# Designing a minibinder against rodent dUTPase

The target is deoxyuridine 5'-triphosphate nucleotidohydrolase (dUTPase) from Muroidea: MPCSEEVTVSPPSKQARPEEPTSRLRFVRLSEHATAPTRGSARAAGYDLYSAYDYTVPPMEKAVVKTDIQIAVPSGCYGRVAPCSGLAVKHFMDVGAGVIDEDYRGNVGIVLFNFGKEEFEVKKGDRIAQLICERIFYPELEEVQALADTERGSGGFGSTGKN

The starting binder has 71 residues: NKYVREMFDEYMENISFAEKLGKYDIALRLINKARRFLLAQPDRDSPEAKKRLKKLEKRYAKVEKKAKAAQ

Modelled complex:
């Protein structure tokens, strides 16, 4: 039977064991036109992003769709702008890959490509992309004279490989 | 099979449309998108898929040349 003592969903009080702060994606609406990012389920890969305005994207053109959302990704992460699962398949629309650095505080913009032959209309409040927070390392850069070989070597580009 | 053929034909049509409009950067991106589509299909190793992939490779080179000439 599910434990009912967890009715209060507050995160646990600060404990000594975790050194990092509670992971949170903070955001600010930059205008009344913004729609707050949403997550379809607790374990969804990312947060849906919404257009703050109307756009008409002509055939074979691109547009920057403003969200009017400012974000702060969790420390040690960057934000990746990724396609929504349904949009790109239906209309020859694509979302340009975007990297939102940890310290970026500008308006989050989505590059939308129209690879079709018809206009595509974006309406205010339309879901157009998702934001995925990905942990990364910030390694020091070191130039070397040569690299050691690996078992794999230079294989594995594209659809080649073990799949 | 029919789905893959119809989608490839639509890709080729849209690539041609972008090229006629002089939108070479868009045409190049669309060729790459078509290539990824073909490589994701179960029949990606068929003779027909290989023929289509070669067609895209040749088209990419042609459009890339046009893009440089237009600079």
């Amino acid at each position: 039977m599910p434990c009912s003592e967890e009715v209060t969903v507050s995160p646990p009080s600060k404990q000594a064991r975790p050194e990092e702060p509670t992971s949170r994606l903070r955001f600010v609406r930059l205008s009344e036109h913004a729609t707050a990012p949403t997550r379809g389920s607790a374990r969804a890969a990312g947060y849906d992003l919404y257009s703050a305005y109307d756009y008409t994207v002509p055939p074979m053109e691109k547009a920057v769709v403003k969200t009017d959302i400012q974000i702060a990704v969790p420390s040690g992460c960057y934000g990746r702008v990724a396609p929504c699962s349904g949009l790109a398949v239906k209309h020859f629309m694509d979302v340009g890959a975007g990297v939102i650095d940890e310290d970026y505080r500008g308006n989050v913009g989505i590059v939308l490509f129209n690879f079709g032959k018809e206009e595509f209309e974006v309406k205010k409040g339309d879901r157009i992309a998702q934001l995925i927070c990905e942990r990364i390392f910030y390694p020091e850069l070191e130039e070397v004279q040569a690299l050691a070989d690996t078992e794999r070597g230079s294989g594995g580009f594209g659809s080649t490989g073990k799949n | 099979n029919k789905y893959v053929r119809e989608m490839f034909d639509e890709y080729m049509e849209n690539i041609s449309f972008a090229e006629k409009l002089g939108k070479y950067d868009i045409a190049l991106r669309l060729i790459n998108k078509a290539r990824r589509f073909l490589l994701a299909q179960p029949d990606r190793d068929s003779p027909e898929a290989k023929k289509r992939l070669k067609k895209l490779e040749k088209r990419y080179a042609k459009v890339e040349k046009k893009a440089k000439a237009a600079q």

The site centers on the target's Met60, Phe92, Phe113 and Phe115, a hydrophobic patch bordered by the charged Glu61, Asp94 and Lys117. The binder meets it with helix 1, helix 2 and the loop between them. All structures and binding effects here are inferred by computation, not observed. Each candidate is made from the current lead, the best design so far, and compared with it.

## The helical face over Phe92 and Phe115

The first candidate carries E10F, A18V, L30I and L39N, and shows a predicted loss of affinity relative to the starting design. Originally, the binder's Glu10 lies against the target's Phe92, Ala18 against Met60, and Leu30 against Phe92 and Phe115. Now the binder sits differently: Phe10 meets the target's Val64, Lys66, Asn107 and Gly109, Val18 meets Arg105, and Ile30 meets Tyr104. Position 39 makes no lasting contact in either design. The shift cannot be traced to any one substitution.

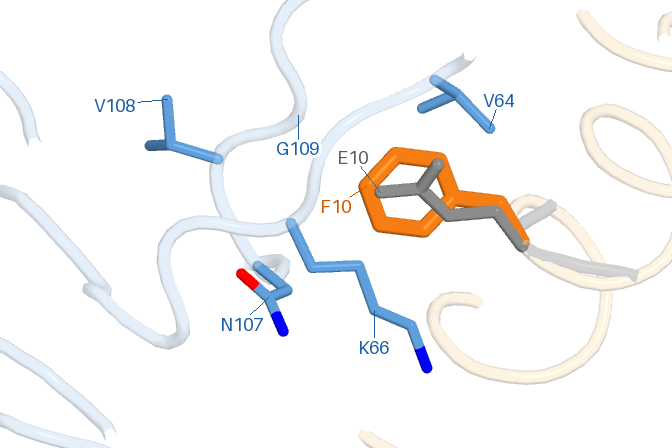
E10F near the target's Val64, Lys66, Asn107 and Gly109, with the old binder overlaid on the new pose; in the close-ups, old side chains are gray, new ones orange and target residues blue. Here and below, any dashes link polar atoms that lie close in one sampled model; the text counts only contacts that most of the models share.

K33F, in helix 2, is predicted to weaken binding sharply. The binder's Lys33 forms a salt bridge with the target's Asp94 and rests against Phe115. A phenyl ring cannot supply that charge, which may matter, but the variant has no reliable placement to inspect.

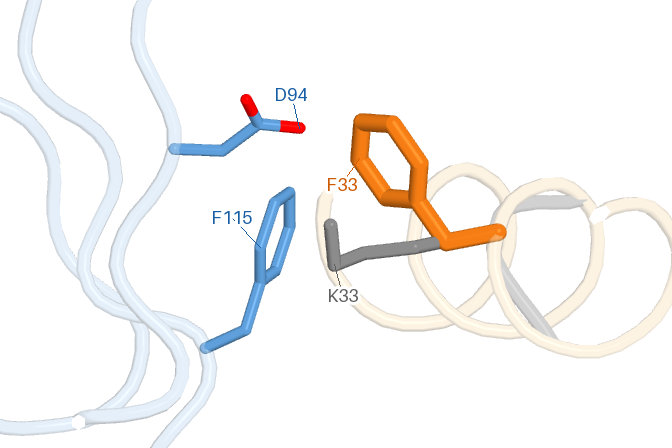
K33F beside the target's Asp94 and Phe115, overlaid on the earlier pose.

Adding L30F to the binder should make binding much weaker. Leu30 fits against the target's Phe92 and Phe115, and with phenylalanine there the binding mode becomes uncertain. A large, rigid ring may crowd this space despite being suitably hydrophobic.

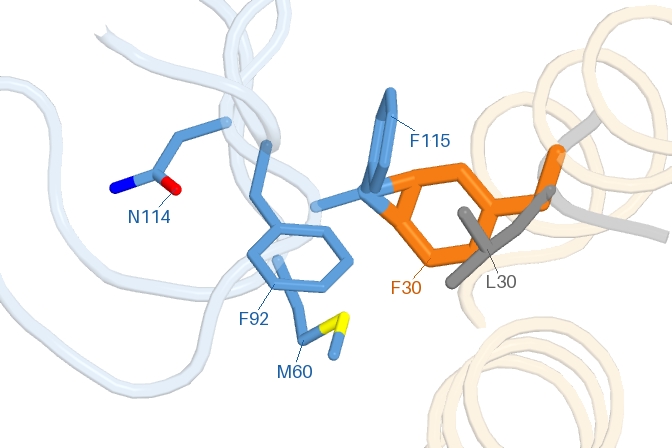
L30F among the target's Met60, Phe92 and Phe115.

The variant with Y11F, K23N, R29V and L39Q is one to drop, with far poorer predicted binding. In the lead, Tyr11 touches the target's Phe92, Lys23 lies on Met60 and pairs with Glu61, and Arg29 covers Phe113 and Phe115. Position 39 has no stable partner. Losing a charge pair and shortening a covering side chain could both hurt, though no dependable complex emerges.

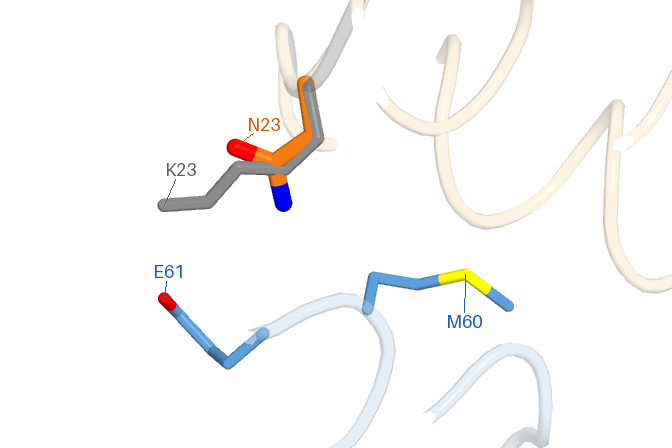
K23N near the target's Met60 and Glu61, overlaid on the earlier pose.

As far as predicted binding goes, K33L is detrimental. Leucine keeps the contact with the target's Phe115 but gives up the salt bridge to Asp94. Together with K33F, this suggests a cost to leaving that aspartate without a partner.

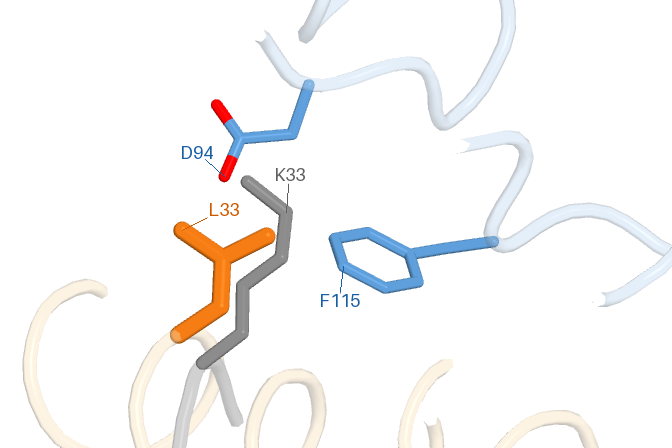
K33L beside the target's Asp94 and Phe115.

## The surface around Met60, Phe113 and Asp94

I26M likely makes the binder a tighter one. In helix 2, Ile26 contacts the target's Met60, Phe113 and Phe115; Met26 keeps these and also reaches Glu61. Its longer, unbranched side chain plausibly follows the surface more closely. Elsewhere, the binder's Lys33 now packs against Asp94, while Asn14 loses touch with Met60. This candidate becomes the current lead.

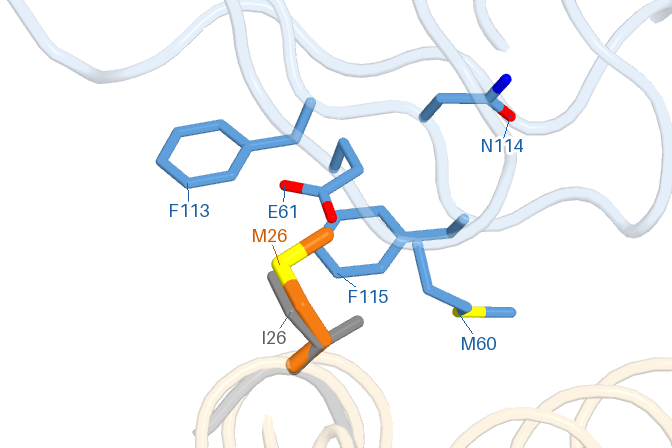
I26M among the target's Met60, Glu61, Phe113 and Phe115.

Compared with this lead, the binder carrying N14I, R29Y, K33L and K54H shows a large predicted loss of affinity and no well-defined pose. R29Y removes a positive charge near the target's Lys62, which could be helpful. However, isoleucine cannot reproduce Asn14's side-chain hydrogen bond to the backbone of Phe115, and leucine cannot pair with Asp94. Position 54, in helix 3, has no steady contact to lose.

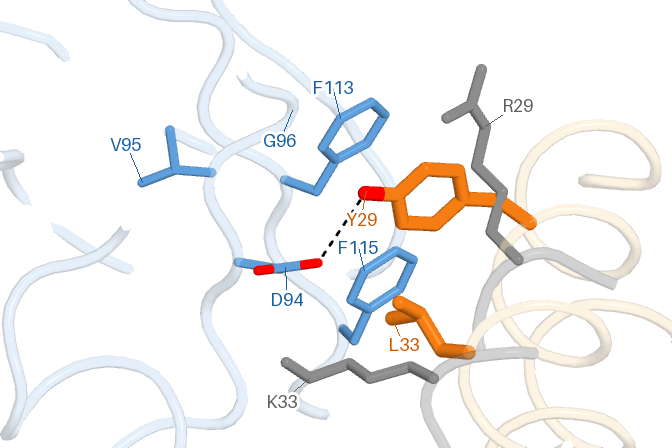
R29Y and K33L near the target's Asp94, Phe113 and Phe115.

K33F, now in the Met26 background, is predicted to leave binding about as it is. The ring loses lysine's salt bridge but spreads across the target's Ala88, Phe92, Asp94 and Phe115, and the binder's Arg36 takes over the pairing with Asp94. Meanwhile, Leu30 loses contact with Phe92. These trades appear to balance, so the substitution is not retained. Its very different result in the starting design shows how much a position depends on its neighbors.

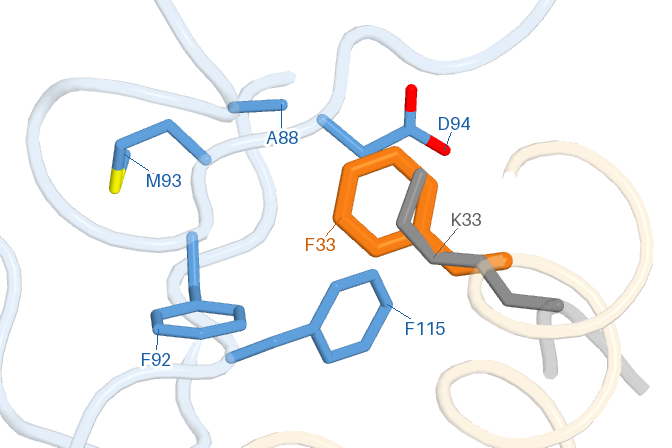
K33F against the target's Ala88, Phe92, Asp94 and Phe115.

## Helix 1, the loop and the aromatic patch

Adding F17Y should make binding little different. Both rings lie against the target's Met60 and Lys117, and the added hydroxyl finds no new partner. The lead keeps Phe17.

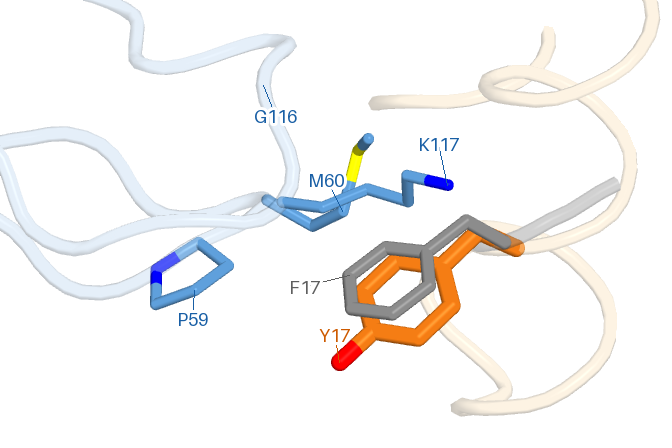
F17Y beside the target's Met60 and Lys117.

The G22K variant offers no clear predicted gain or loss, and is not kept. Neither glycine nor lysine at this loop position engages the target consistently, so the extra charge has no evident role.

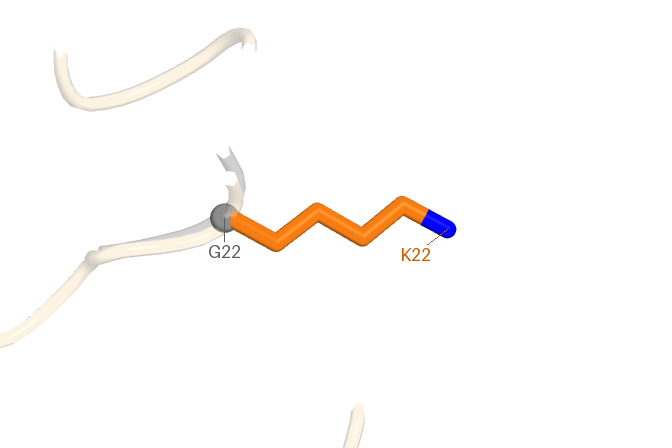
G22K, with no target residue near enough to be drawn.

For predicted binding, the combination of F17Y, L30A, K33F and K54A is beneficial. Tyr17 preserves the contacts with the target's Met60 and Lys117, and position 54 stays off the interface. Ala30 retains Phe115 but releases Phe92, while Phe33 extends over Ala88, Phe92, Met93, Asp94 and Phe115. The binder's Arg36 again replaces Lys33 as Asp94's charge partner, and Asn14 gains packing against Phe115.

One reading is that shrinking residue 30 lets the ring, a helical turn away, settle in. F17Y and K33F were each neutral alone on this lead, but L30A and K54A are never tested separately, so the credit belongs to the set. All four are carried into the new lead.

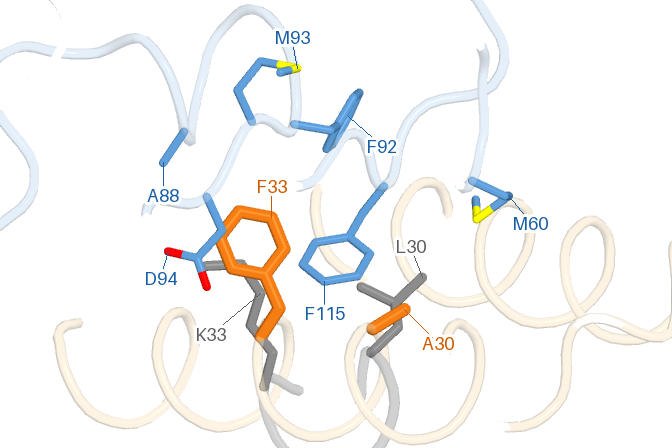
K33F and L30A near the target's Ala88, Phe92, Met93, Asp94 and Phe115.

## The edges at Lys117 and Phe92

E13H likely makes the binder neither tighter nor looser. Glu13 forms a salt bridge with the target's Lys117, whereas histidine only grazes it. This peripheral pair seems to contribute little, and the lead is unchanged.

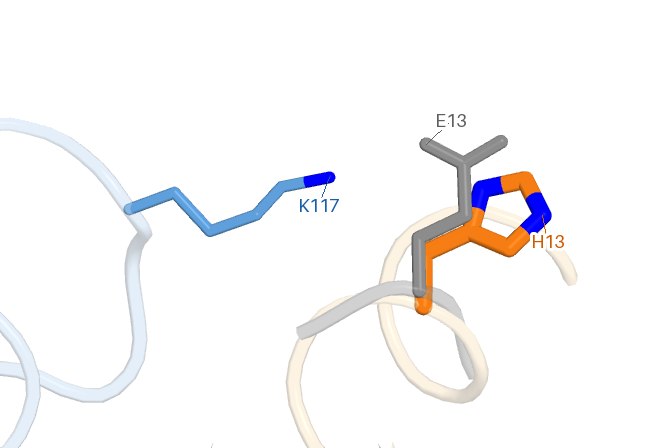
E13H near the target's Lys117.

Relative to the lead, the binder carrying M7L, E13D, A30I and K62E shows a steep predicted fall in affinity. Met7 rests on the target's Phe92, but Leu7 merely brushes Val89. Asp13 keeps the bridge to Lys117, and the binder's residue 62 remains away from the target. Ile30 adds Met60 to its contact with Phe115, and Arg29 gains a bridge to Asp94, yet Phe33 loses Phe92 and Met93. Renewed bulk at position 30 may displace the ring, although the change at position 7 could also contribute.

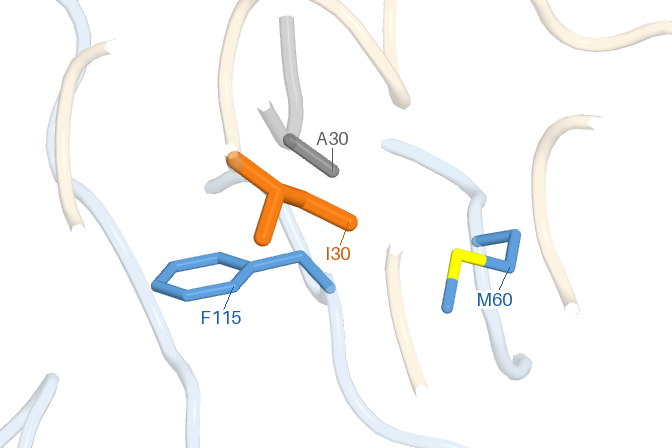
A30I beside the target's Met60 and Phe115.

Y3Q, Y11E, A18G and F33K together are predicted to weaken binding greatly, leaving the pose unresolved. Tyr3 only skims the target's Val89, but Tyr11 and Phe33 both cover Phe92, and Ala18 meets Met60. The set puts charges where rings covered a hydrophobic surface, and glycine may also destabilize helix 1.

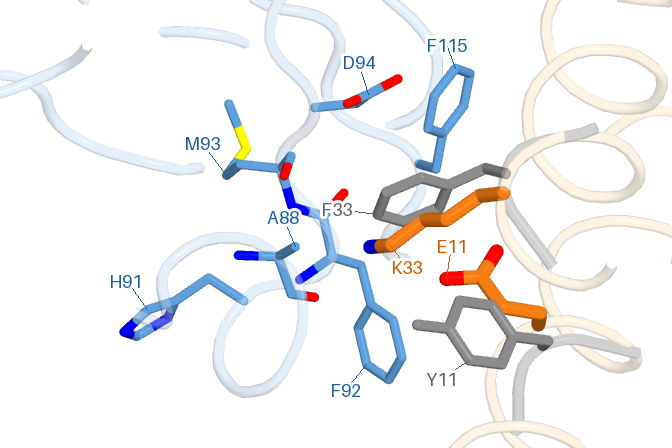
F33K and Y11E near the target's Ala88, Phe92, Asp94 and Phe115, overlaid on the earlier pose.

## The contacts around Phe115

Adding M7F, N14F, F33L and L39I should make binding far weaker. No trustworthy pose is obtained, so only the old contacts can guide us. The set enlarges residue 7 against the target's Phe92, removes Asn14's hydrogen-bonding amide, and shrinks the broad contact surface at position 33. Residue 39 again has no regular partner.

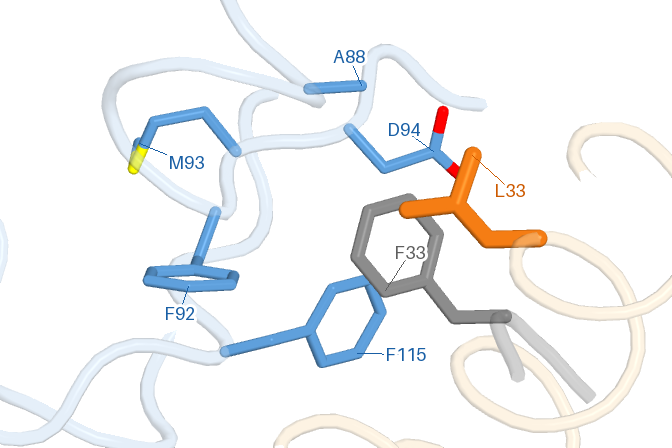
F33L near the target's Ala88, Phe92, Met93, Asp94 and Phe115.

The E10Q variant brings no appreciable predicted gain or loss, so Glu10 stays. Glutamine lies against the target's Phe92 just as glutamate does, suggesting that this contact depends more on shape than on charge.

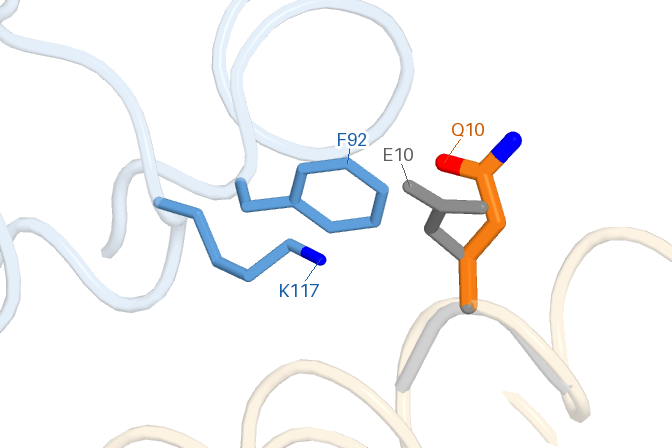
E10Q near the target's Phe92 and Lys117.

In terms of predicted binding, N14I alone is strongly detrimental. Asn14 both touches the target's Phe115 and hydrogen-bonds to its backbone. Isoleucine packs against Met60, Phe92 and Phe115 but cannot make that bond, and the binder's Tyr17 loses contact with Lys117. Extra hydrophobic contact apparently does not pay for an unsatisfied backbone group. This may also help explain the earlier sets that replaced Asn14.

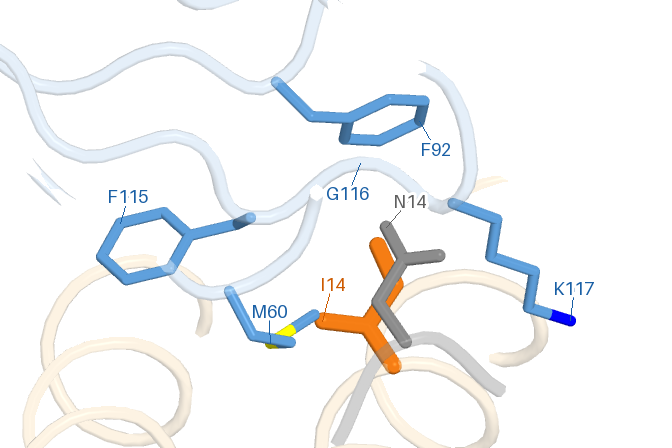
N14I among the target's Met60, Phe92, Phe115 and Lys117.

E13W, K23I, R29N and F33L likely make a much looser binder, whose position on the target is uncertain. Besides Glu13's bridge to Lys117, the set removes the lysine at position 23, which lies on the target's Met60, hydrogen-bonds to its backbone and pairs with Glu61. It also shortens residue 29 over Phe113 and Phe115 and takes away the ring at 33. These effects cannot be separated.

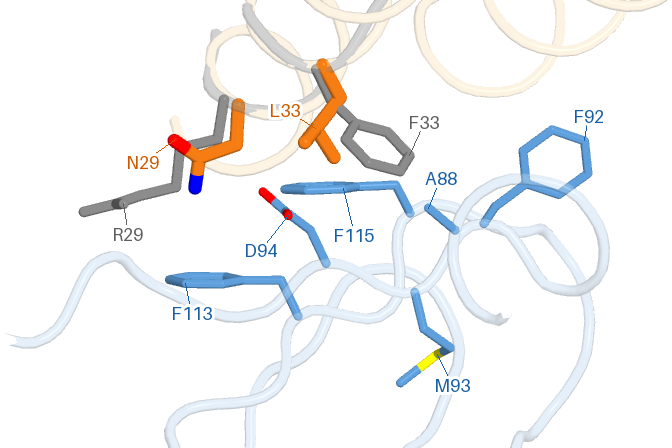
F33L and R29N near the target's Phe92, Asp94, Phe113 and Phe115, overlaid on the earlier pose.

## What the target asks of a binder

The best design overall carries F17Y, I26M, L30A, K33F and K54A: NKYVREMFDEYMENISYAEKLGKYDMALRAINFARRFLLAQPDRDSPEAKKRLAKLEKRYAKVEKKAKAAQ

Its modelled interface is well defined, and it is predicted to bind far better than the starting design.

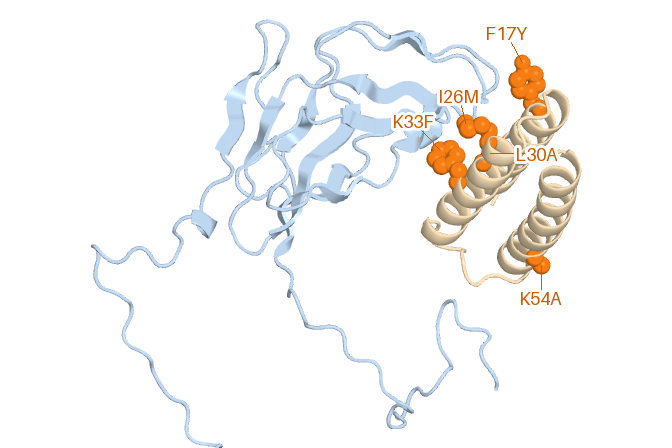
The final complex, with the target pale blue, the binder pale orange and side chains that differ from the start as orange spheres.

The predictions favor close hydrophobic coverage of the target's Met60, Phe92, Phe113 and Phe115, combined with well-placed polar partners. The clearest single-position evidence supports a flexible methionine at binder position 26 and a hydrogen-bonding asparagine at 14. Phenylalanine at 33 is favored in a set that includes a small alanine at 30, with Arg36 pairing with the target's Asp94.

The binder's Met7 and Tyr11 on Phe92, Ala18 and Leu21 on Met60, Lys23 by Glu61, and Arg29 over Phe113 and Phe115 complete the interface, although none is tested alone. Binder positions 10, 13, 17 and 22 tolerate the single substitutions tried there.

The predictions argue against a bulky residue at 30, a hydrophobic replacement for Asn14, and removing the charge partner of the target's Asp94 without supplying another.